Biochemist: The target is thymidylate kinase: MIVAMDGPDGAGKSTQVKRLASWSRSQGLSFRVVGKWQVFEEAQVPQARFLRGSTLDELRVCIAEMPNPARMLFLGWLNTLAAERARAAEEDLVVLDGYWIKHAATELLAGCPEKLVDAIVEAMAPVDTVVFFDVTPQEALRRKKGDITPYECGRDPRCRPESFLSHQTAVRDVMLDWADRRGWDVVRGNTAEAAAQQMRKLLAPKLGVEVNPRRPVAADTPAGH

The starting minibinder is: GFMEEKFAEAQEIIALIRANKDPQARVDNAILTQDWVFDNHQEYLDMIGGPDDAVEARVEEIKAELQAIIDAGEEELEELAQ

Backbone model:
Amino acid sequence: MIVAMDGPDGAGKSTQVKRLASWSRSQGLSFRVVGKWQVFEEAQVPQARFLRGSTLDELRVCIAEMPNPARMLFLGWLNTLAAERARAAEEDLVVLDGYWIKHAATELLAGCPEKLVDAIVEAMAPVDTVVFFDVTPQEALRRKKGDITPYECGRDPRCRPESFLSHQTAVRDVMLDWADRRGWDVVRGNTAEAAAQQMRKLLAPKLGVEVNPRRPVAADTPAGH
Amino acid sequence: GFMEEKFAEAQEIIALIRANKDPQARVDNAILTQDWVFDNHQEYLDMIGGPDDAVEARVEEIKAELQAIIDAGEEELEELAQ
Repeated sequence: MIVAMDGPDGAGKSTQVKRLASWSRSQGLSFRVVGKWQVFEEAQVPQARFLRGSTLDELRVCIAEMPNPARMLFLGWLNTLAAERARAAEEDLVVLDGYWIKHAATELLAGCPEKLVDAIVEAMAPVDTVVFFDVTPQEALRRKKGDITPYECGRDPRCRPESFLSHQTAVRDVMLDWADRRGWDVVRGNTAEAAAQQMRKLLAPKLGVEVNPRRPVAADTPAGH
Repeated sequence: GFMEEKFAEAQEIIALIRANKDPQARVDNAILTQDWVFDNHQEYLDMIGGPDDAVEARVEEIKAELQAIIDAGEEELEELAQ
């Protein structure tokens, strides 16, 4: 089963990936994470090997310098390879860590033609479930504790909180509209545990495992009840 | 009551987690225990039909203790990977 996870930065996606890994181990499920920033290191994706000489920071700088539509085309290419790699994976649970949603919304607002965005998105390999991690821009700003970038601020070089809130609101509105029209599952939680419970309610039936955790197996008392 | 029993079970689980020499098992079991305590707390609040500040404070203490185990175990795993 392939679960694509996307959403605004600061929504808790990386924490939920870690929690799913722990939960999968406790259920005896094989688990894999596939991400677009790691796919070019994989032997099964040799066509991306020309990127291996770059650090992630260098790659991010180059992407930020790309004009539209080149930036959307490159991100679309990379997301397509990651989705194809996830579809080829044989594990019980495959997490596609990042999908096209945040990037497509950001590039649309940056002036990428909507017809081009739509064509790229429709060409993506299908996944079994899309999970959108939602957070308000106010909560995302609080969680990031001032660790925000000019890109996250709508290209404001000052990284002002007002620019972050304005830009992230516009991006979020696009993504939520898509989530509604496409019928994606939206995860909202004020705590990691609340979001994890929503994830288990969604995924456990599809995997044929228990929805709610019992006492942890390694910490269970011997059968004597 | 219900939550007093769950708090006692959580303390037993925490002791077993701390005794486990495998840092991956400590992290995994601590995460699962946070989720288990959260689910039991939710069930309790549904049964009594409202909030309970004293129980919530105790839940937050247990969550914080488990979080310290997670953070320490993740640091240990990072060192072992070097």

Structural biologist: Every structure and binding outcome here is a prediction from a modelled interface, not a measurement.

Biochemist: Take Q42→H. The binder's Q42, on helix 2, hydrogen-bonds to target Q197. Does the mutant gain or lose affinity?

Structural biologist: It is predicted to lose affinity. H42 makes no lasting contact, perhaps because its rigid ring cannot reach where glutamine's flexible amide does.

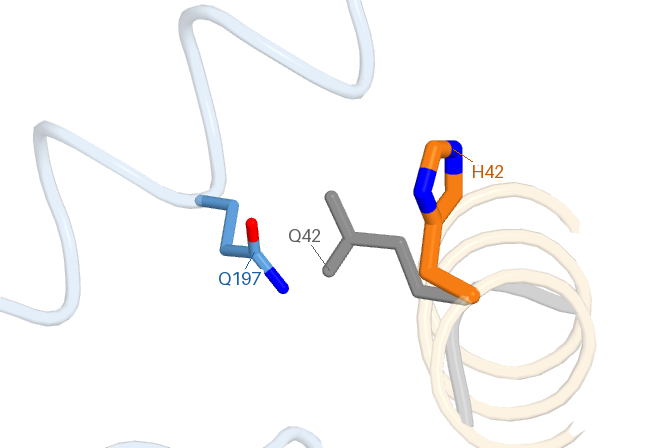
Q42→H beside target Q197, with the old side chain gray, the new one orange and target residues blue. Only one of the repeated predictions is pictured each time, with dashes for its possible hydrogen bonds; the text counts only contacts that most of the models share.

Biochemist: Next is D28→Y/W36→D, both on helix 2. D28 hydrogen-bonds to target S22 and pairs with R25; W36 rests against target R215. Does binding survive intact?

Structural biologist: No, predicted binding weakens greatly, and no reliable pose emerges. Losing either the charge pair or the broad ring could be responsible.

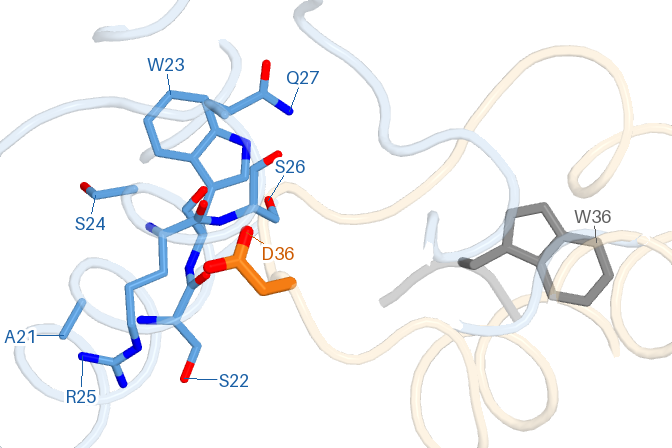
W36→D overlaid on the earlier design's pose, with target residues A21 to Q27.

Biochemist: N29, on helix 2, only grazes target P216 and A218. Is N29→I a downgrade?

Structural biologist: No, a predicted upgrade, and it becomes the current lead. I29 settles against A218, whose methyl group probably suits a hydrocarbon neighbour better than an amide.

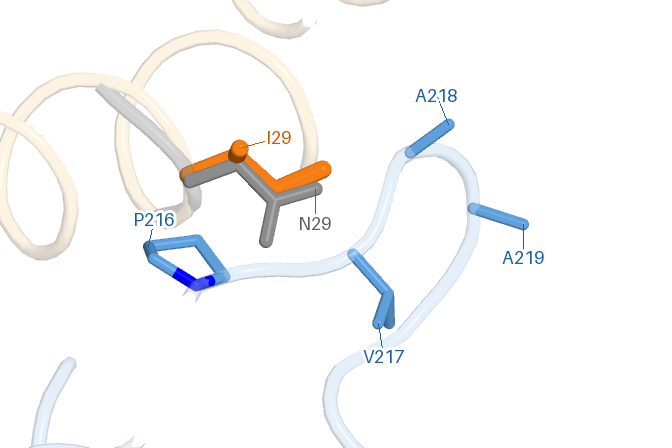
N29→I with target P216, V217, A218 and A219.

Biochemist: E9, on helix 1, forms a salt bridge with target R215, and I31, on helix 2, lies against target R19 and S22. How does E9→L/I31→S alter recognition?

Structural biologist: Modelled recognition worsens sharply, leaving the pose uncertain. Leucine cannot pair with arginine, and serine offers little packing surface; either might matter.

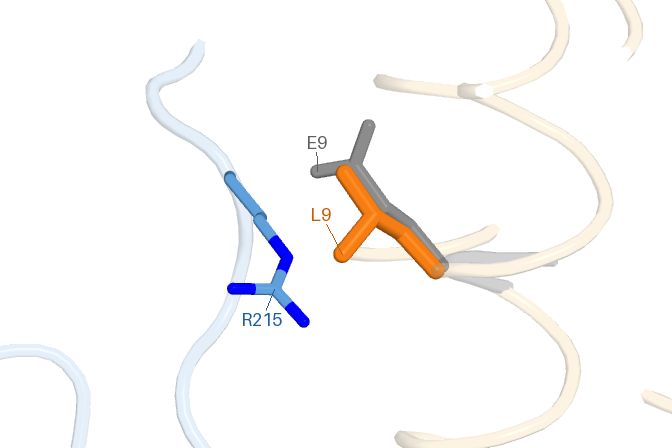
E9→L overlaid on the earlier design's pose, with target R215.

Biochemist: In the current lead, W36 touches target R215 and P216. Should W36→T keep, gain or lose binding?

Structural biologist: It is expected to lose a great deal, with no dependable placement on the target. This lone swap suggests that tryptophan anchors the loop, offering arginine and proline a flat face that threonine lacks.

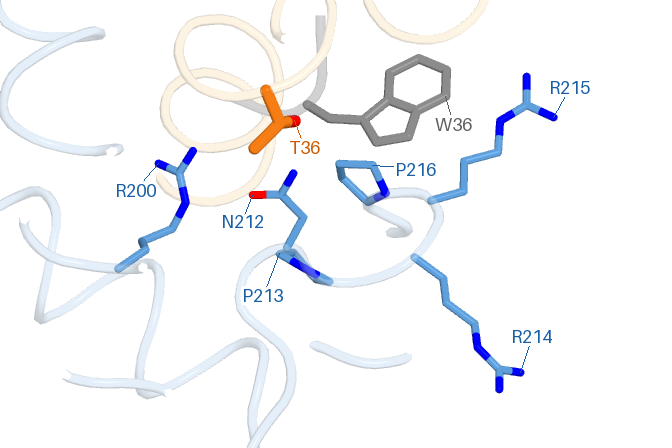
W36→T with target R200 and N212 to P216.

Biochemist: Consider D28→T/L32→V/D35→Y, along helix 2. D28 engages target S22 and R25, L32 contacts S26 and P216, and D35 pairs with R19 and R200. Is affinity gained or lost?

Structural biologist: Predicted affinity falls steeply, and the model cannot settle on a pose. The mutant removes acids facing arginines and shortens a hydrophobic side chain, so the causes are inseparable.

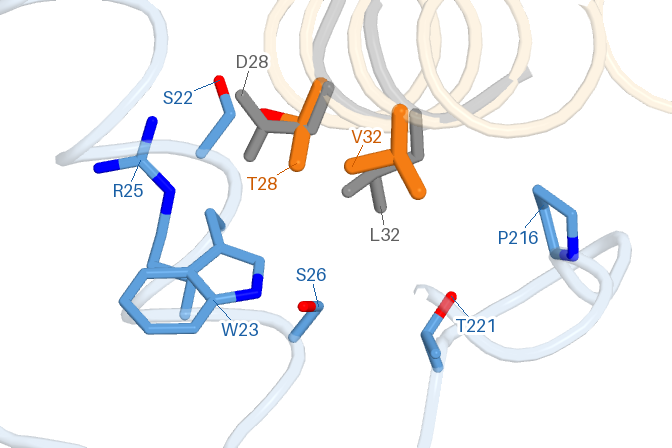
L32→V and D28→T overlaid on the earlier design's pose, with target S22, R25, S26 and P216.

Biochemist: D39, on helix 2, hydrogen-bonds to target Q197 and forms a salt bridge with R200. Does binding come through D39→E intact?

Structural biologist: No, it weakens in the prediction. E39 keeps the hydrogen bond and presses against Q197 and N212, but loses R200. The extra methylene may misplace the charge. A new pairing of binder E74 with target K18 apparently does not compensate.

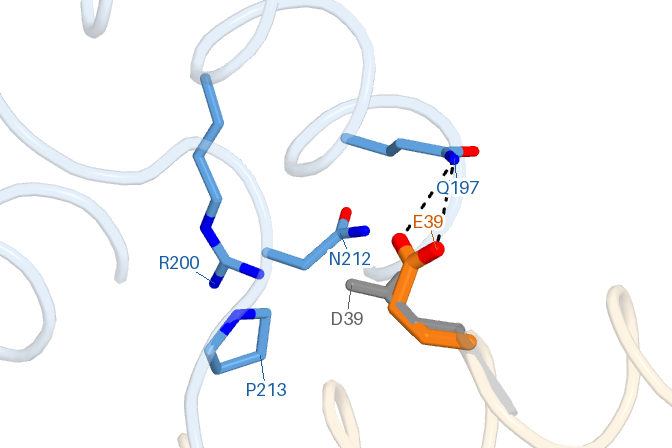
D39→E with target Q197, R200, N212 and P213.

Biochemist: What about E9→Q/D28→E/F38→L? E9 pairs with target R215, D28 holds S22 and R25, and F38, on helix 2, covers E193, A194 and Q197. Is that a step down?

Structural biologist: Yes, a large predicted downgrade, without a trustworthy pose. These swaps look conservative, but together they remove a charge, lengthen an acid and discard a ring. None can be singled out.

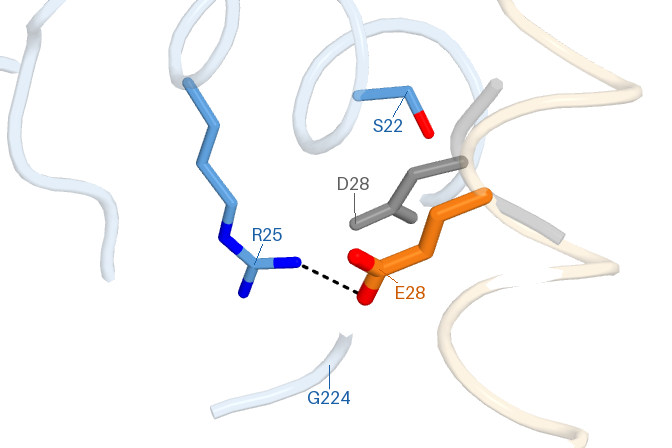
D28→E with target S22, R25 and G224.

Biochemist: How does F38→A, replacing that ring against target E193, A194 and Q197, affect recognition?

Structural biologist: Computed recognition worsens. A38 reaches only E193, presumably leaving the rest of that helical patch uncovered. Binder E74 again pairs with target K18.

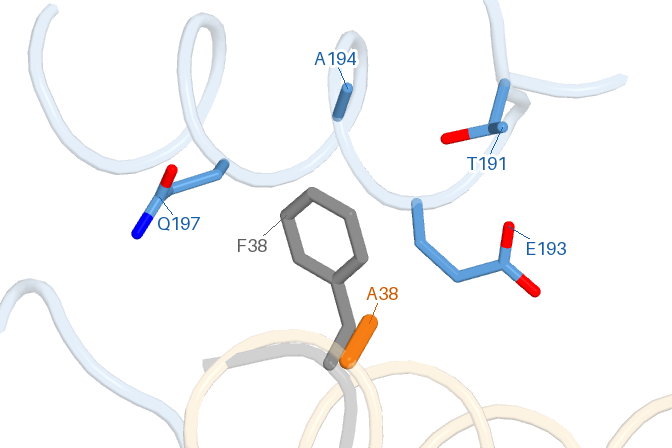
F38→A with target T191, E193, A194 and Q197.

Biochemist: A25, on the binder's helix 2, has no persistent target contact. What is expected of A25→V?

Structural biologist: It is likely to keep about the same binding. V25 also stays clear of the target, so the added bulk seems irrelevant. The current lead stands.

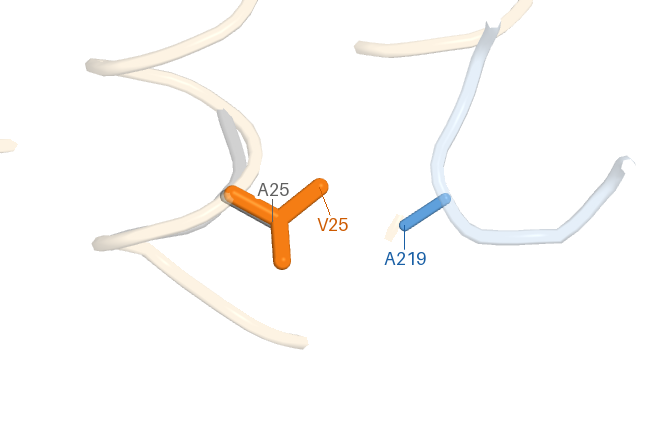
A25→V with target A219.

Biochemist: E12, on helix 1, forms a salt bridge with target R215. Does E12→D gain or lose affinity?

Structural biologist: Neither; predicted affinity hardly moves, and the swap is not kept. The shorter D12 loses the bridge, which may be dispensable because binder E9 also serves that arginine.

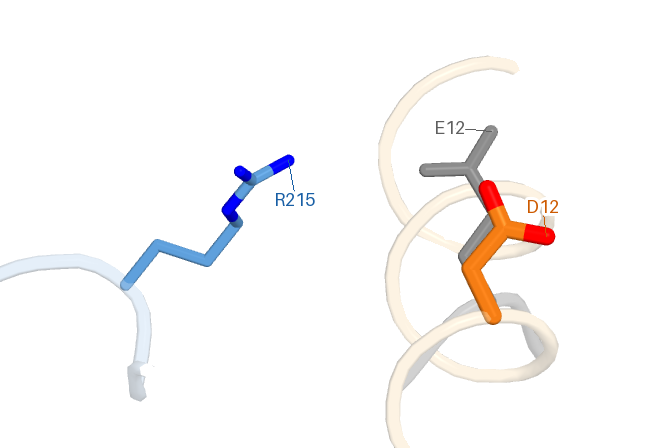
E12→D with target R215.

Biochemist: Now I31→F/D35→E. I31 sits against target R19 and S22, while D35 pairs with R19 and R200. Does binding hold up?

Structural biologist: Yes, it is predicted to improve, and both swaps enter the current lead. F31 extends its packing to target K18, and E35 keeps its salt bridges while touching A196. Binder Q34 also meets target E193, and binder E74 pairs with K18. Broader coverage with charges preserved may explain the gain, though neither swap is tested alone.

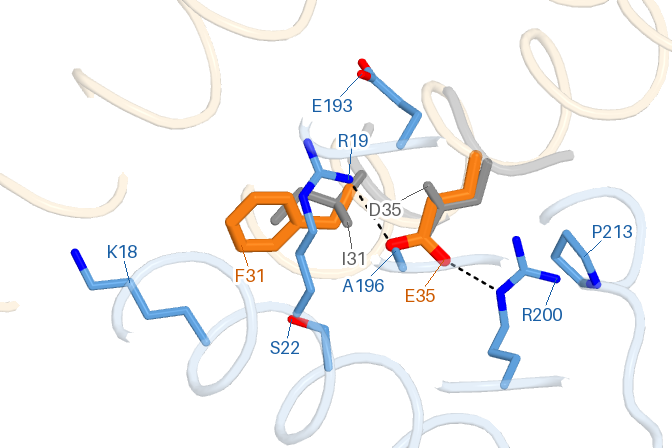
D35→E and I31→F with target K18, R19, S22, A196 and R200.

Biochemist: Then I29→N/D39→F/A64→N. I29 now only brushes target P216, D39 engages Q197 and R200, and A64, on helix 3, has no stable contact. Is this a downgrade?

Structural biologist: No, a computed upgrade, and the whole set joins the current lead. F39 trades polar bonds for packing against target N212 and P213, while binder W36 spreads onto P213 and R214. The restored N29 skims P216 and V217, and N64 stays off the target. Neighbouring rings cradling the loop are a plausible reason, but F39's contribution is not isolated.

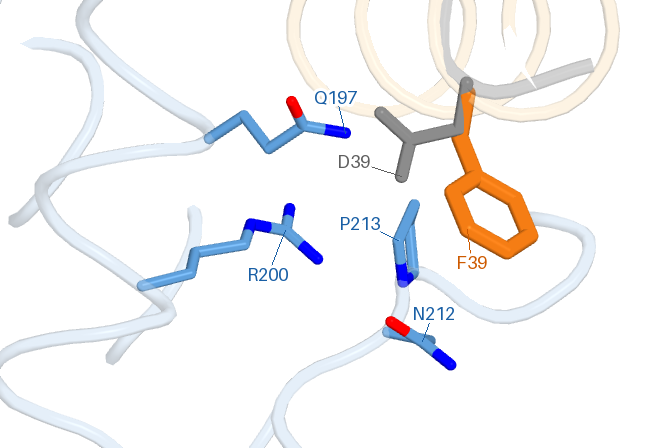
D39→F with target Q197, R200, N212 and P213.

Biochemist: F38 still covers target E193, A194 and Q197. What does F38→M do to recognition?

Structural biologist: Recognition worsens in the model. M38 retains E193 and Q197 but misses A194, and binder K63 loses its packing and salt bridge with E193. A flexible chain seems a poor substitute for a flat ring here.

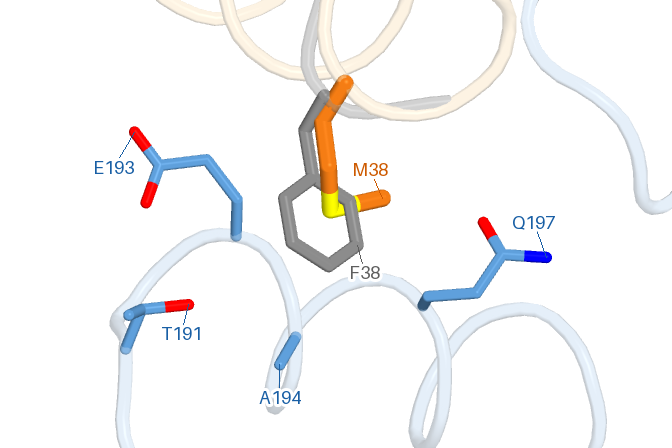
F38→M with target T191, E193, A194 and Q197.

Biochemist: And F38→Y, against that same patch: is binding kept, gained or lost?

Structural biologist: Predicted binding is roughly kept, so F38 stays. Y38 contacts target E193 and A194, though not Q197. Since alanine and methionine both miss A194 and fare worse, an aromatic ring reaching it may be what counts.

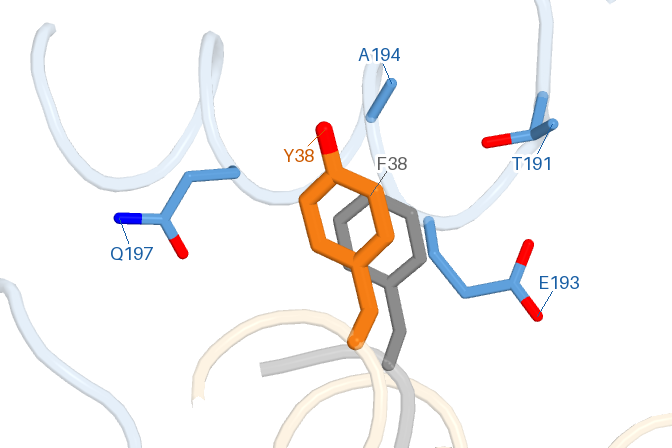
F38→Y with target T191, E193, A194 and Q197.

Biochemist: Take D28→T/F38→T/K63→T. D28 holds target S22 and R25, F38 covers E193, A194 and Q197, and K63, on helix 3, pairs with E193. Which way does affinity go?

Structural biologist: Far down, by prediction, with no convincing pose. Threonine supplies neither the charges nor the ring, so several supports probably fail together.

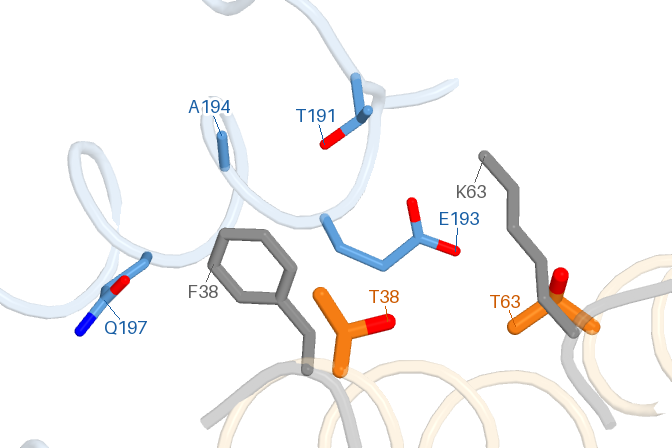
F38→T and K63→T with target T191, E193, A194 and Q197.

Biochemist: In E9→D/Q34→M/E74→N, E9 pairs with target R215; Q34, on helix 2, hydrogen-bonds to R19 and touches E193; and E74, on helix 3, pairs with K18. Does binding survive?

Structural biologist: Modelled binding weakens greatly. D9 preserves its contacts, but M34 scarcely reaches R19 or E193, and N74 lets go of K18. Binder E35 adds packing against target R200. The lost polar links are the likelier cause, though their shares are unknown.

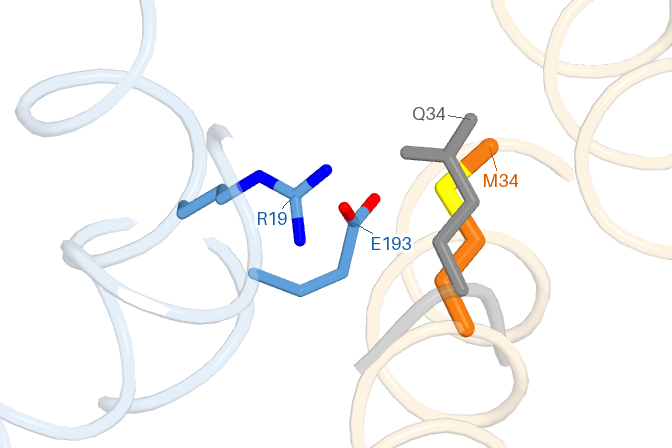
Q34→M with target R19 and E193.

Biochemist: Consider I13→E/L32→Y/F38→V. I13, on helix 1, leans on target R215, L32 on S26 and P216, and F38 on E193, A194 and Q197. Is it a downgrade?

Structural biologist: Yes, a severe predicted one, and the pose is unresolved. Valine lacks the ring position 38 seems to prefer, tyrosine may crowd the loop, and glutamate replaces a hydrophobic contact. Any could contribute.

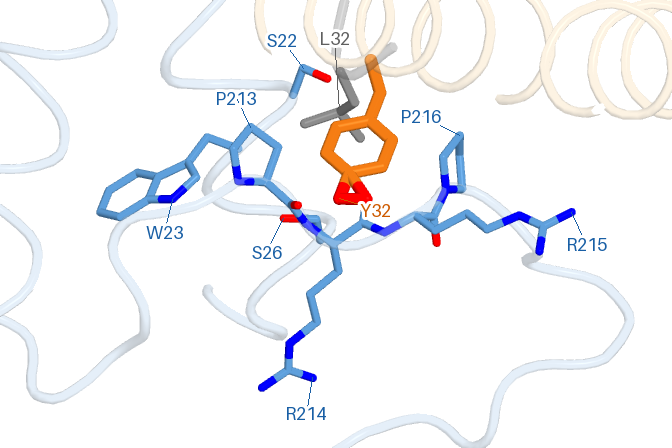
L32→Y with target S22, W23, S26 and P213 to P216.

Biochemist: Which design is best overall?

Structural biologist: The one carrying I31→F/D35→E/D39→F/A64→N, with position 29 back to asparagine. Its interface is confidently modelled, and its predicted binding far exceeds the starting design's.

Its sequence is: GFMEEKFAEAQEIIALIRANKDPQARVDNAFLTQEWVFFNHQEYLDMIGGPDDAVEARVEEIKNELQAIIDAGEEELEELAQ

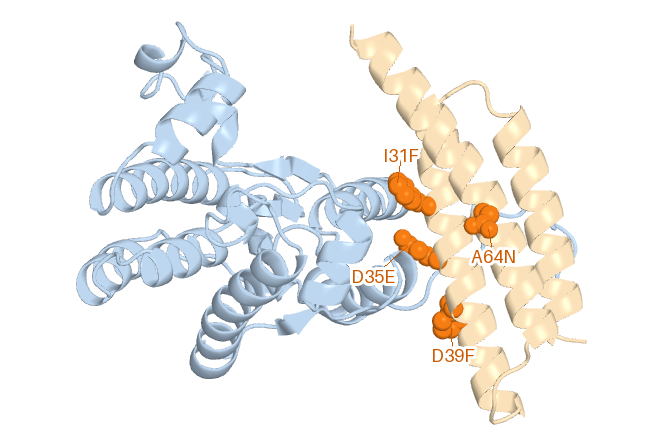
The final complex, with the target pale blue, the binder pale orange and side chains differing from the start as orange spheres.

Biochemist: What does this target want from a binder?

Structural biologist: The predictions favor an interface carried by helix 2, combining aromatic packing with well-placed acids. Single swaps support tryptophan at binder position 36 against the target's P213–P216 loop, phenylalanine or tyrosine at 38 over E193 and A194, and glutamine at 42. The best design also places F31 against target K18 and R19, L32 against S26 and P216, and F39 against N212 and P213, although the evidence for these comes from combined swaps.

The same caution applies to the polar partners. Binder E9 meets target R215, D28 meets R25, Q34 meets R19, E35 meets R19 and R200, K63 meets E193, and E74 meets K18. Modest changes at binder positions 12 and 25 appear tolerated.

The predictions argue against shrinking W36, removing the ring at 38, or stripping several polar partners together. Even keeping a charge is no guarantee: glutamate features in an improvement at 35, yet does worse than aspartate at 39.